User: The target is a YbjN domain-containing protein from Sphingomonas.

Target sequence: MKMLVLAALASLSLAAQAEAQVRSSDPQSVARALKDAGYKSELTKDGEGDPIIRSVASGYKFTIFFLNCEAHRNCGDIQFYIGWTNKLSPERANVWNSKHRFARAYSDGQGEAALEYDVNFEDQAIPDALFRKDLELWDMLVGRFATFVDEKP

Starting binder: METRLERVVADAKARWDELIDEARRKGLGTPEQREDARRAGFRVKKAMYNIVYQVTDASDEEKEAALRELSERALRKIAELS

Predicted starting complex, target first:
């Protein structure tokens, strides 16, 4: 009886040690990693039931969309997204895209600026440390893009 | 007088209506046409969530209700294309 109890406690301890990873199929793991990295992390659902996270980077509100979901679950990717009301011409968007990696800019259907950054997971997890690097890069690029869209008064 | 959230919702409805009208004109008969429509719809959805998130003078509950209404309306209009 005492040996069975000790074995059970040891098993729980080992399982707990294996948990510092992020998966798009587990929105709570993404929300946790975001919070641990010092970002606002409000996990909710969109009107169709897909998970989303609301956050802030460089003082600007952005959204994390979960993509390639199966019945609103088991999502294969996430996308960091921010849109601006500032106009952005396709030519100006190409200037950004020719000078920057990782986050792509485009002029949306209303001629307004958008910036996107995809993180591909599929069936895999990534370590917290790698996800934090993606967030830091996104944060820096959001700040640069905010200046970029405002430069043209 | 219209609130900022109400103006944003009205603008979002107009964007969805324009998208639906364009899809009706182009057609949805091929897999490529349907995929193009899905991508365009997702871009409108992202813009709606962004614009509503930026509103500062409405509660989180009011914003969530507005997004639900917009999503439900959009789905109804898409179903009418069938």
């Amino acid at each position: 009886m005492k040996m069975l109890v000790l074995a059970a406690l040891a098993s729980l301890s080992l399982a707990a040690q294996a948990e510092a990873q992020v998966r798009s199929s587990d929105p709570q793991s993404v929300a946790r990693a975001l919070k641990d990295a010092g970002y606002k992390s409000e996990l909710t659902k969109d009107g169709e039931g897909d998970p989303i996270i609301r956050s802030v980077a460089s003082g600007y509100k952005f959204t994390i969309f979960f993509l390639n979901c199966e019945a609103h679950r088991n999502c294969g990717d996430i996308q960091f997204y921010i849109g601006w009301t500032n106009k952005l011409s396709p030519e100006r968007a190409n200037v950004w895209n020719s000078k920057h990696r990782f986050a792509r800019a485009y002029s949306d259907g209303q001629g307004e600026a958008a910036l996107e950054y995809d993180v591909n997971f599929e069936d895999q997890a990534i370590p917290d440390a790698l996800f934090r690097k993606d967030l830091e890069l996104w944060d820096m690029l959001v700040g640069r893009f905010a200046t970029f869209v405002d430069e043209k008064p | 007088m219209e609130t900022r959230l109400e103006r944003v919702v009205a603008d979002a409805k107009a964007r969805w209506d324009e998208l639906i009208d364009e899809a009706r004109r182009k057609g949805l008969g091929t897999p490529e046409q349907r995929e193009d429509a899905r991508r365009a719809g997702f871009r409108v959805k992202k813009a709606m969530y962004n614009i509503v998130y930026q509103v500062t003078d409405a509660s989180d509950e009011e914003k969530e209700a507005a997004l639900r209404e917009l999503s439900e309306r959009a789905l109804r209009k898409i179903a009418e294309l069938s």

All structures and binding effects here are computed predictions, not measurements.

Is E18Q+K46V bad news for binding?

Reply: Yes, predicted binding suffers badly, and the starting design remains the template, the best so far. Binder K46 rests on target F65 and Y81, hydrogen-bonds to Q79 and pairs with E116, while binder E18 only grazes target Q110. The variant has no reliable pose. Valine lacks lysine's reach and charge, a plausible cause, though the substitutions are not separated.

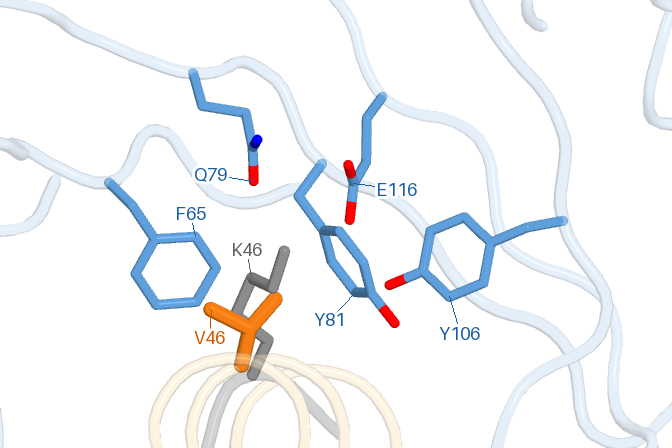
K46V near target F65, Q79, Y81 and E116, with the old side chain gray, the new one orange and target residues blue. Throughout, dashed lines are the polar contacts of just the one model drawn; the description keeps to bonds found in a majority of the models.

User: Is the interaction likely to be reinforced by Y49R?

Reply: No, it is likely to be severely undermined. Binder Y49 lies against target D46, I52 and F65 and hydrogen-bonds to the G47 backbone. Arginine yields no dependable pose, perhaps because a flexible, charged chain covers this partly hydrophobic patch poorly.

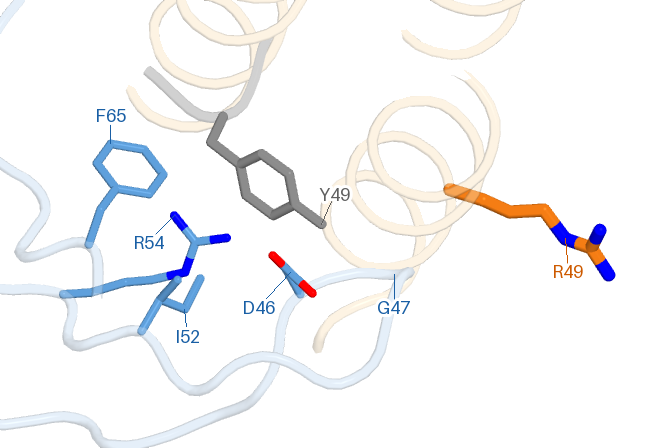
Y49R overlaid on the template's pose, near target D46, G47, I52 and F65.

User: What does S71P do to binding?

Reply: It weakens predicted binding. S71, in the binder's third helix, just brushes target G47 and E48. The variant's placement is uncertain, possibly because proline distorts the helix.

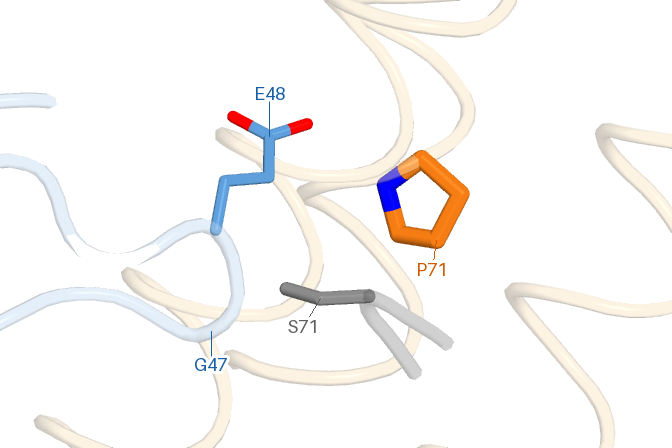
S71P overlaid on the template's pose, near target G47 and E48.

User: Would skipping Y53W mean missing a better binder?

Reply: No, binding is expected to decline. Binder Y53 nestles against target R54, K61 and F62, with hydrogen bonds to the S55 backbone and, through its own backbone, to K61. Tryptophan gives no trustworthy pose; it is bulkier and lacks the hydroxyl, and either could matter.

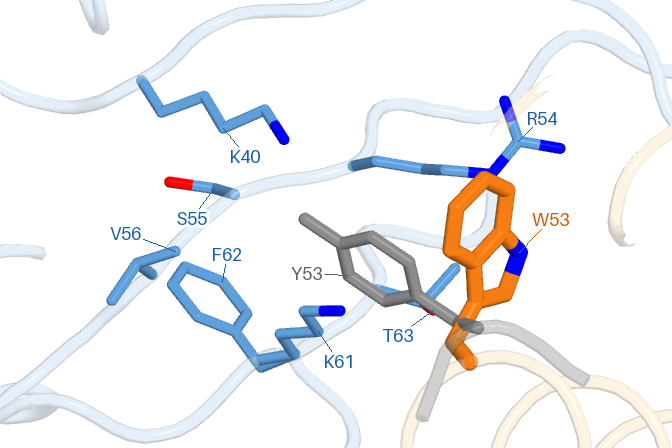
Y53W near target R54, S55, K61 and F62.

User: Does Q54E+L67K leave the target bound more firmly than the template does?

Reply: No, much less firmly in the model, with no settled pose. Binder Q54 leans on target K61 and hydrogen-bonds to its backbone, and binder L67 skims target R54. Glutamate cannot donate a side-chain hydrogen bond, and lysine may repel R54, so either could be responsible.

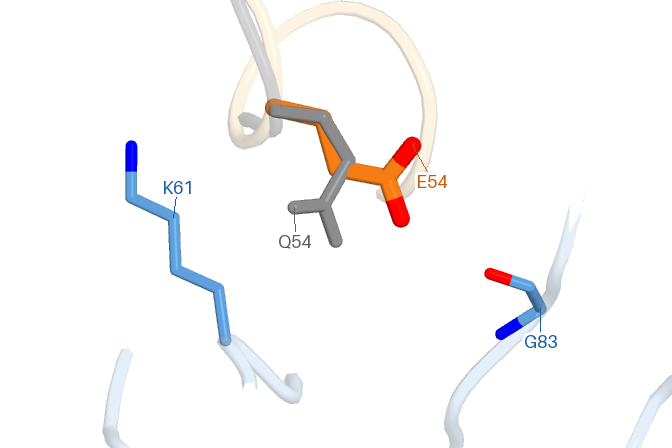
Q54E overlaid on the template's pose, near target K61 and G83.

User: Could N50G+S71A give the binder a tighter hold?

Reply: No, the predicted hold is looser and the pose unresolved. Binder N50 sits against target Y81 and G83 and hydrogen-bonds to the G83 backbone. Glycine removes that side chain and favors helices less. Binder S71 is peripheral, but its share of the loss is unknown.

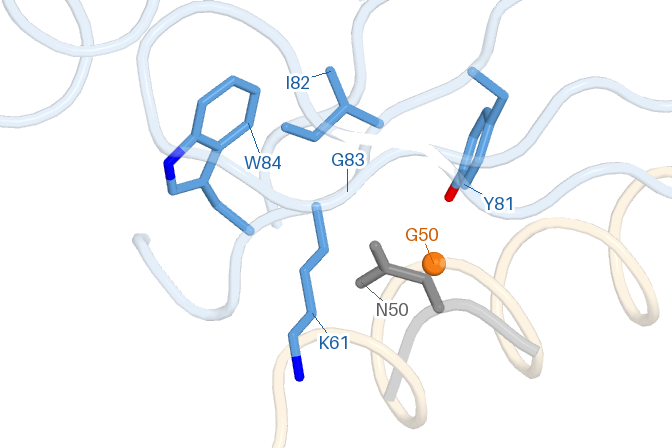
N50G near target Y81, I82 and G83.

User: Does Y53L spell trouble for binding?

Reply: Yes, modeled binding suffers, and no convincing pose emerges. Leucine offers neither the ring that lies along target R54, K61 and F62 nor a hydroxyl for the S55 backbone. Hydrophobicity alone seems insufficient here.

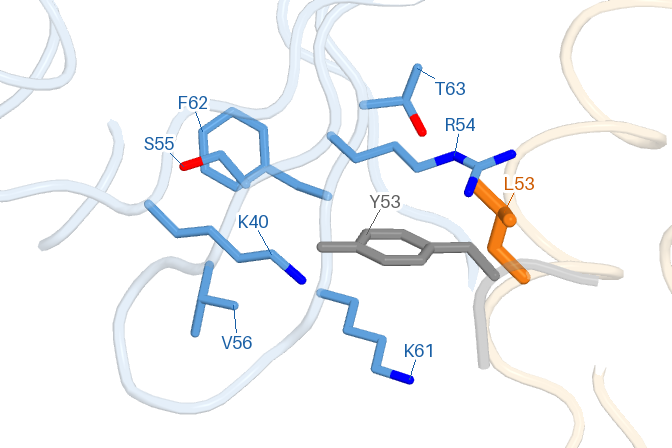
Y53L near target R54, S55, K61 and F62.

User: Is I51L likely to reinforce the interaction?

Reply: Yes, it is predicted to, and this variant becomes the template. Binder I51 has no consistent target contact, whereas leucine just reaches target T85. That light touch explains little; leucine's greater preference for helices may also help.

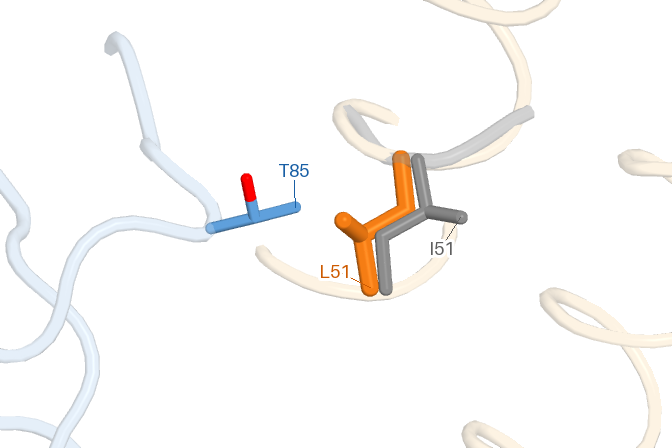
I51L near target T85.

User: How does A47P affect binding?

Reply: It weakens predicted binding sharply, leaving no reliable pose. Binder A47 hardly meets target Y81, but it lies in the second helix among K46, Y49 and N50. A proline kink would probably displace those neighbors.

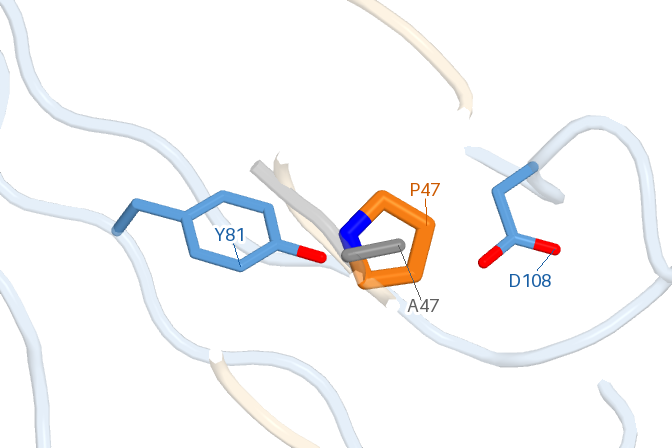
A47P near target Y81 and D108.

User: If I drop Y49T+V55D, do I miss a better binder?

Reply: No, computed binding declines. Threonine keeps the contact with target F65 but loses D46, I52 and the G47 hydrogen bond, presumably being too short. Binder position 55 grazes target K61 either way. Binder S71 settles against target G47 and E48, while binder E64 loses its salt bridge to target R54. The substitutions' separate effects are unknown.

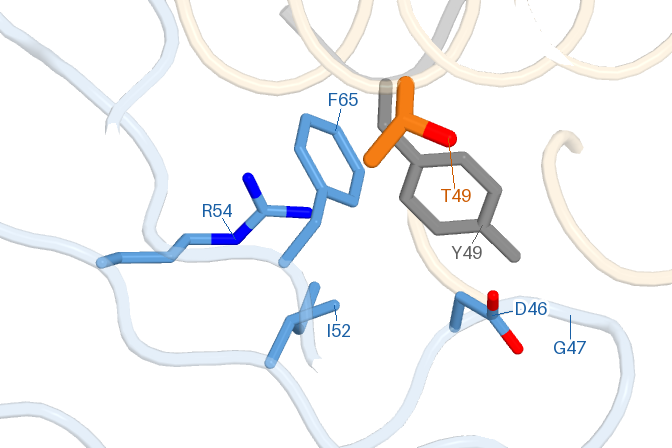
Y49T near target D46, G47, I52 and F65.

User: Is the target held more firmly with K46R?

Reply: No, less firmly, by prediction. Arginine preserves lysine's contacts with target F65, Y81, Q79 and E116. Binder N50 and L51 gain contact with target I82 and W84, respectively, but binder F42 leaves target L67. The larger group may alter how the helix sits, though the contacts do not clearly explain the decline.

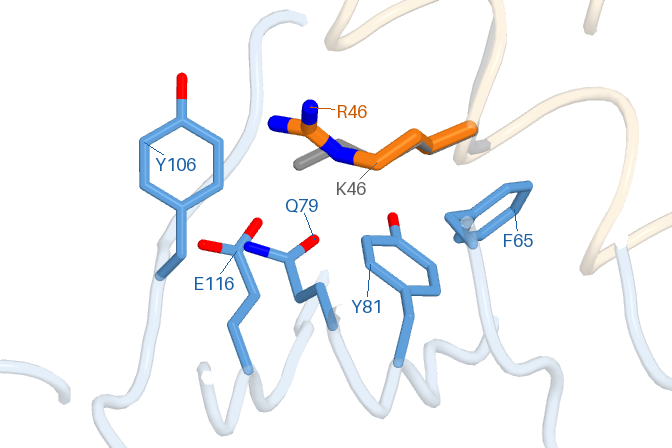
K46R near target F65, Q79, Y81 and E116.

User: Could R15T+N50L tighten the hold?

Reply: No, the expected hold is far looser, with no dependable pose. Binder R15 forms salt bridges with target D108 and E112 and rests on Q110. Threonine cannot supply that charge, and leucine cannot replace binder N50's hydrogen bond to target G83. Both losses could contribute.

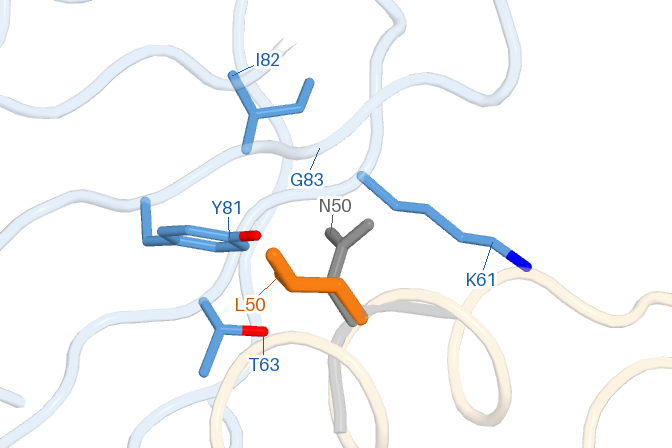
N50L overlaid on the template's pose, near target T63, Y81 and G83.

User: Is N50Q bad news?

Reply: Yes, predicted binding suffers heavily and the pose is uncertain. Glutamine keeps the amide but adds a methylene, which suggests that the spot beside target Y81 and G83 needs the right length as well as polarity.

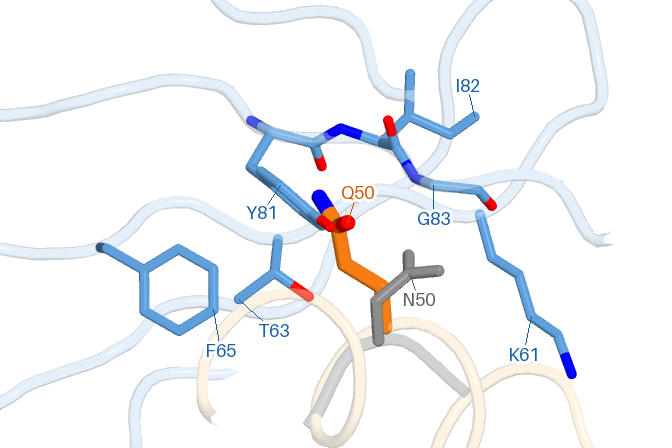
N50Q near target T63, Y81 and G83.

User: Should I expect E64M to reinforce the interaction?

Reply: No, it is likely undermined. Binder E64 pairs with target R54, while methionine finds no lasting contact. The pose shifts: binder R15 leaves target D108, Q110 and E112, and binder A10 and K13 meet target G47 and E48, respectively. The lost salt bridge may help orient the binder.

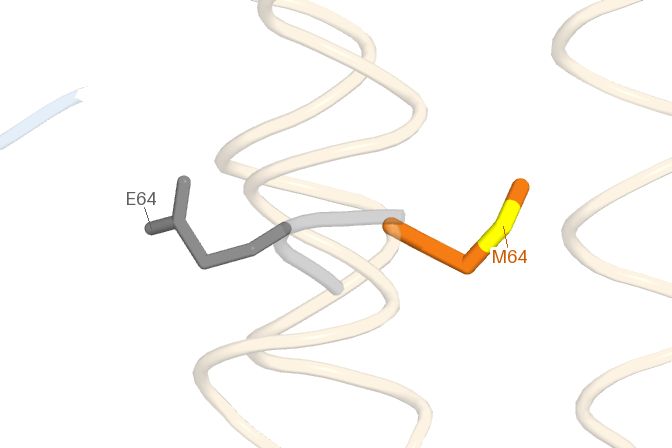
E64M with the template laid onto the variant's pose and no target residue close enough to draw.

User: What does Y53H do to binding?

Reply: It greatly weakens modeled binding, with no credible pose. Histidine's shorter ring probably cannot both lie along target R54, K61 and F62 and reach the S55 backbone. Since tryptophan and leucine also fare worse, tyrosine's combination of shape and hydroxyl appears important.

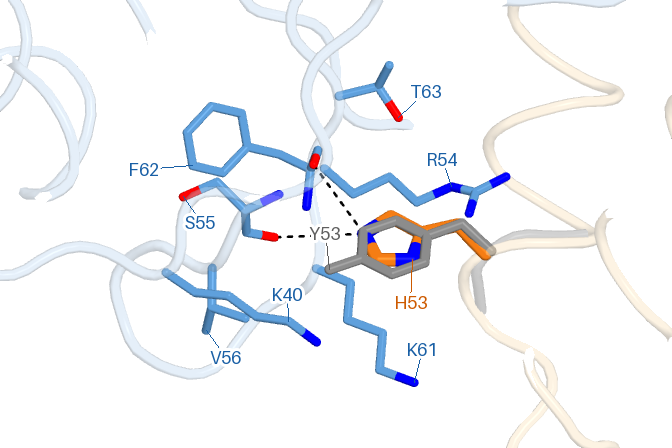
Y53H near target R54, S55, K61 and F62.

User: Would skipping E18R+L51F mean missing a better binder?

Reply: Yes, it is predicted to bind far better and becomes the template. Where leucine only brushes target T85, phenylalanine lies across G83, W84 and T85. Binder position 18 hydrogen-bonds to target Q110 before and after, and binder D11 now does too. Binder N50 trades its packing on target G83 for added hydrogen bonds to T63 and the K61 backbone, while binder Q54 loses its bond to that backbone. The broader ring is a plausible contributor, but this pair cannot assign credit.

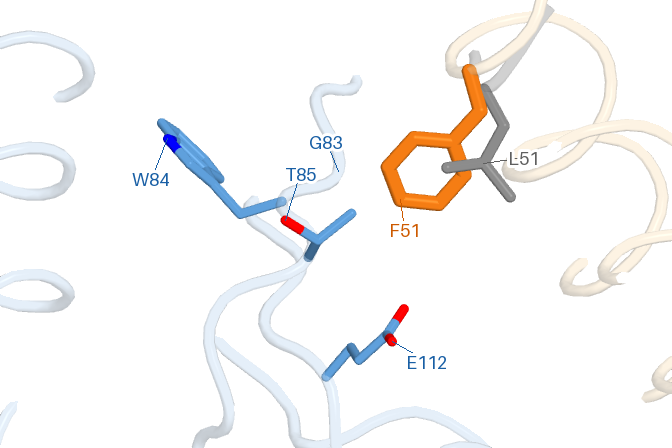
L51F near target G83, W84 and T85.

User: Does D11T+N50S leave the target more firmly bound?

Reply: No, far less firmly in the prediction. Threonine removes a negative charge near target E112 but forfeits the hydrogen bond to Q110. Serine still touches target Y81 and bonds to G83, yet loses the links to K61 and T63. Binder Y53 also leaves target K40. The thinner hydrogen-bond network may explain the drop, without singling out either substitution.

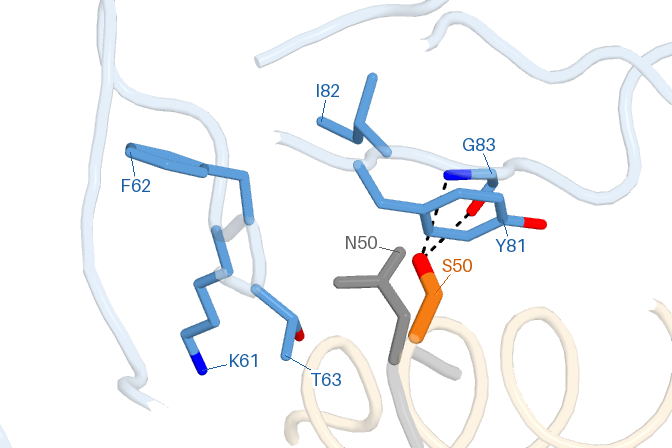
N50S near target K61, T63, Y81 and G83.

User: Could F51L+A65E give a tighter hold?

Reply: No, the computed hold is looser. Leucine gives up target G83 and W84 and merely skims T85. Binder D11 and Y53 also lose target Q110 and K40, respectively. Binder position 65 makes no stable target contact either way, so this supports a role for the ring, although A65E could act indirectly.

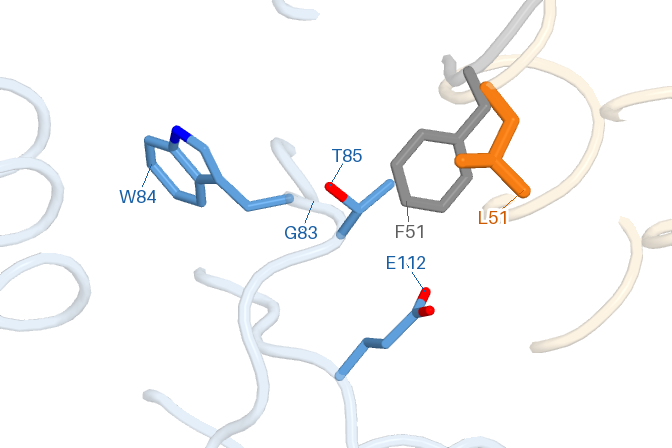
F51L near target G83, W84 and T85.

User: Is R43L+Y49W bad for binding?

Reply: Yes, predicted binding suffers. Leucine rests on target Y106 as arginine does. Tryptophan keeps target D46, I52 and F65 and adds R54, but loses the G47 hydrogen bond, and binder D11 loses its bond to target Q110. Extra packing may not repay those losses, though R43L could also contribute.

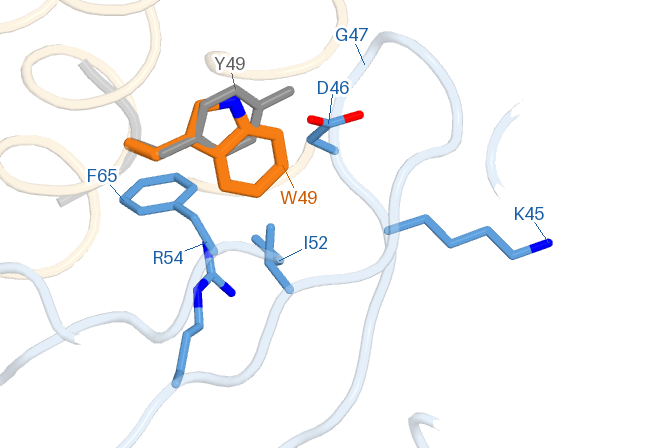
Y49W near target D46, G47, I52, R54 and F65.

User: Which design is best overall, and what does this target want?

Reply: The best carries E18R+I51F relative to the start and is predicted to bind far better, with a well-defined modeled interface.

Final binder: METRLERVVADAKARWDRLIDEARRKGLGTPEQREDARRAGFRVKKAMYNFVYQVTDASDEEKEAALRELSERALRKIAELS

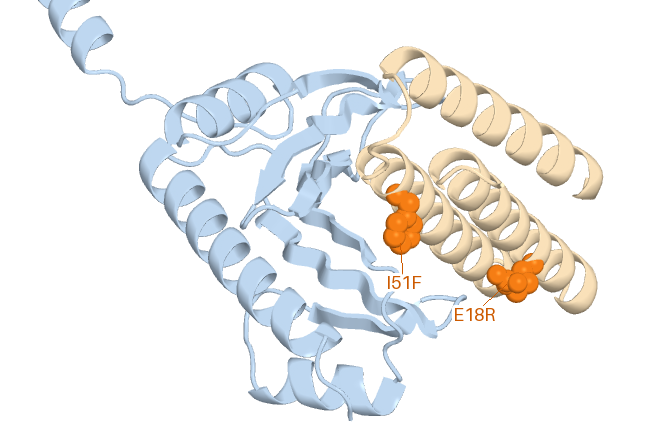
The final complex, with the target pale blue, the binder pale orange and side chains that differ from the start as orange spheres.

The predictions favor an intact second helix laid across the target's strands. On the binder, they favor lysine at 46 for target F65, Y81, Q79 and E116, and tyrosine at 49 to cover target I52 and F65 while bonding to G47. Position 50 suits asparagine, whose short amide links target K61, T63 and G83. Position 51 appears to suit phenylalanine against target G83, W84 and T85, and position 53 prefers tyrosine along target R54, K61 and F62, bonding to S55.

Around this core, the models favor binder E64 opposite target R54. With less direct evidence, they also favor binder R15 facing target D108 and E112, D11 and R18 at target Q110, and Q54 at the target's backbone.

They disfavor helical prolines, removal of salt bridges, and even conservative substitutions at binder positions 46, 50 and 53, where size and hydrogen-bond geometry seem to matter together.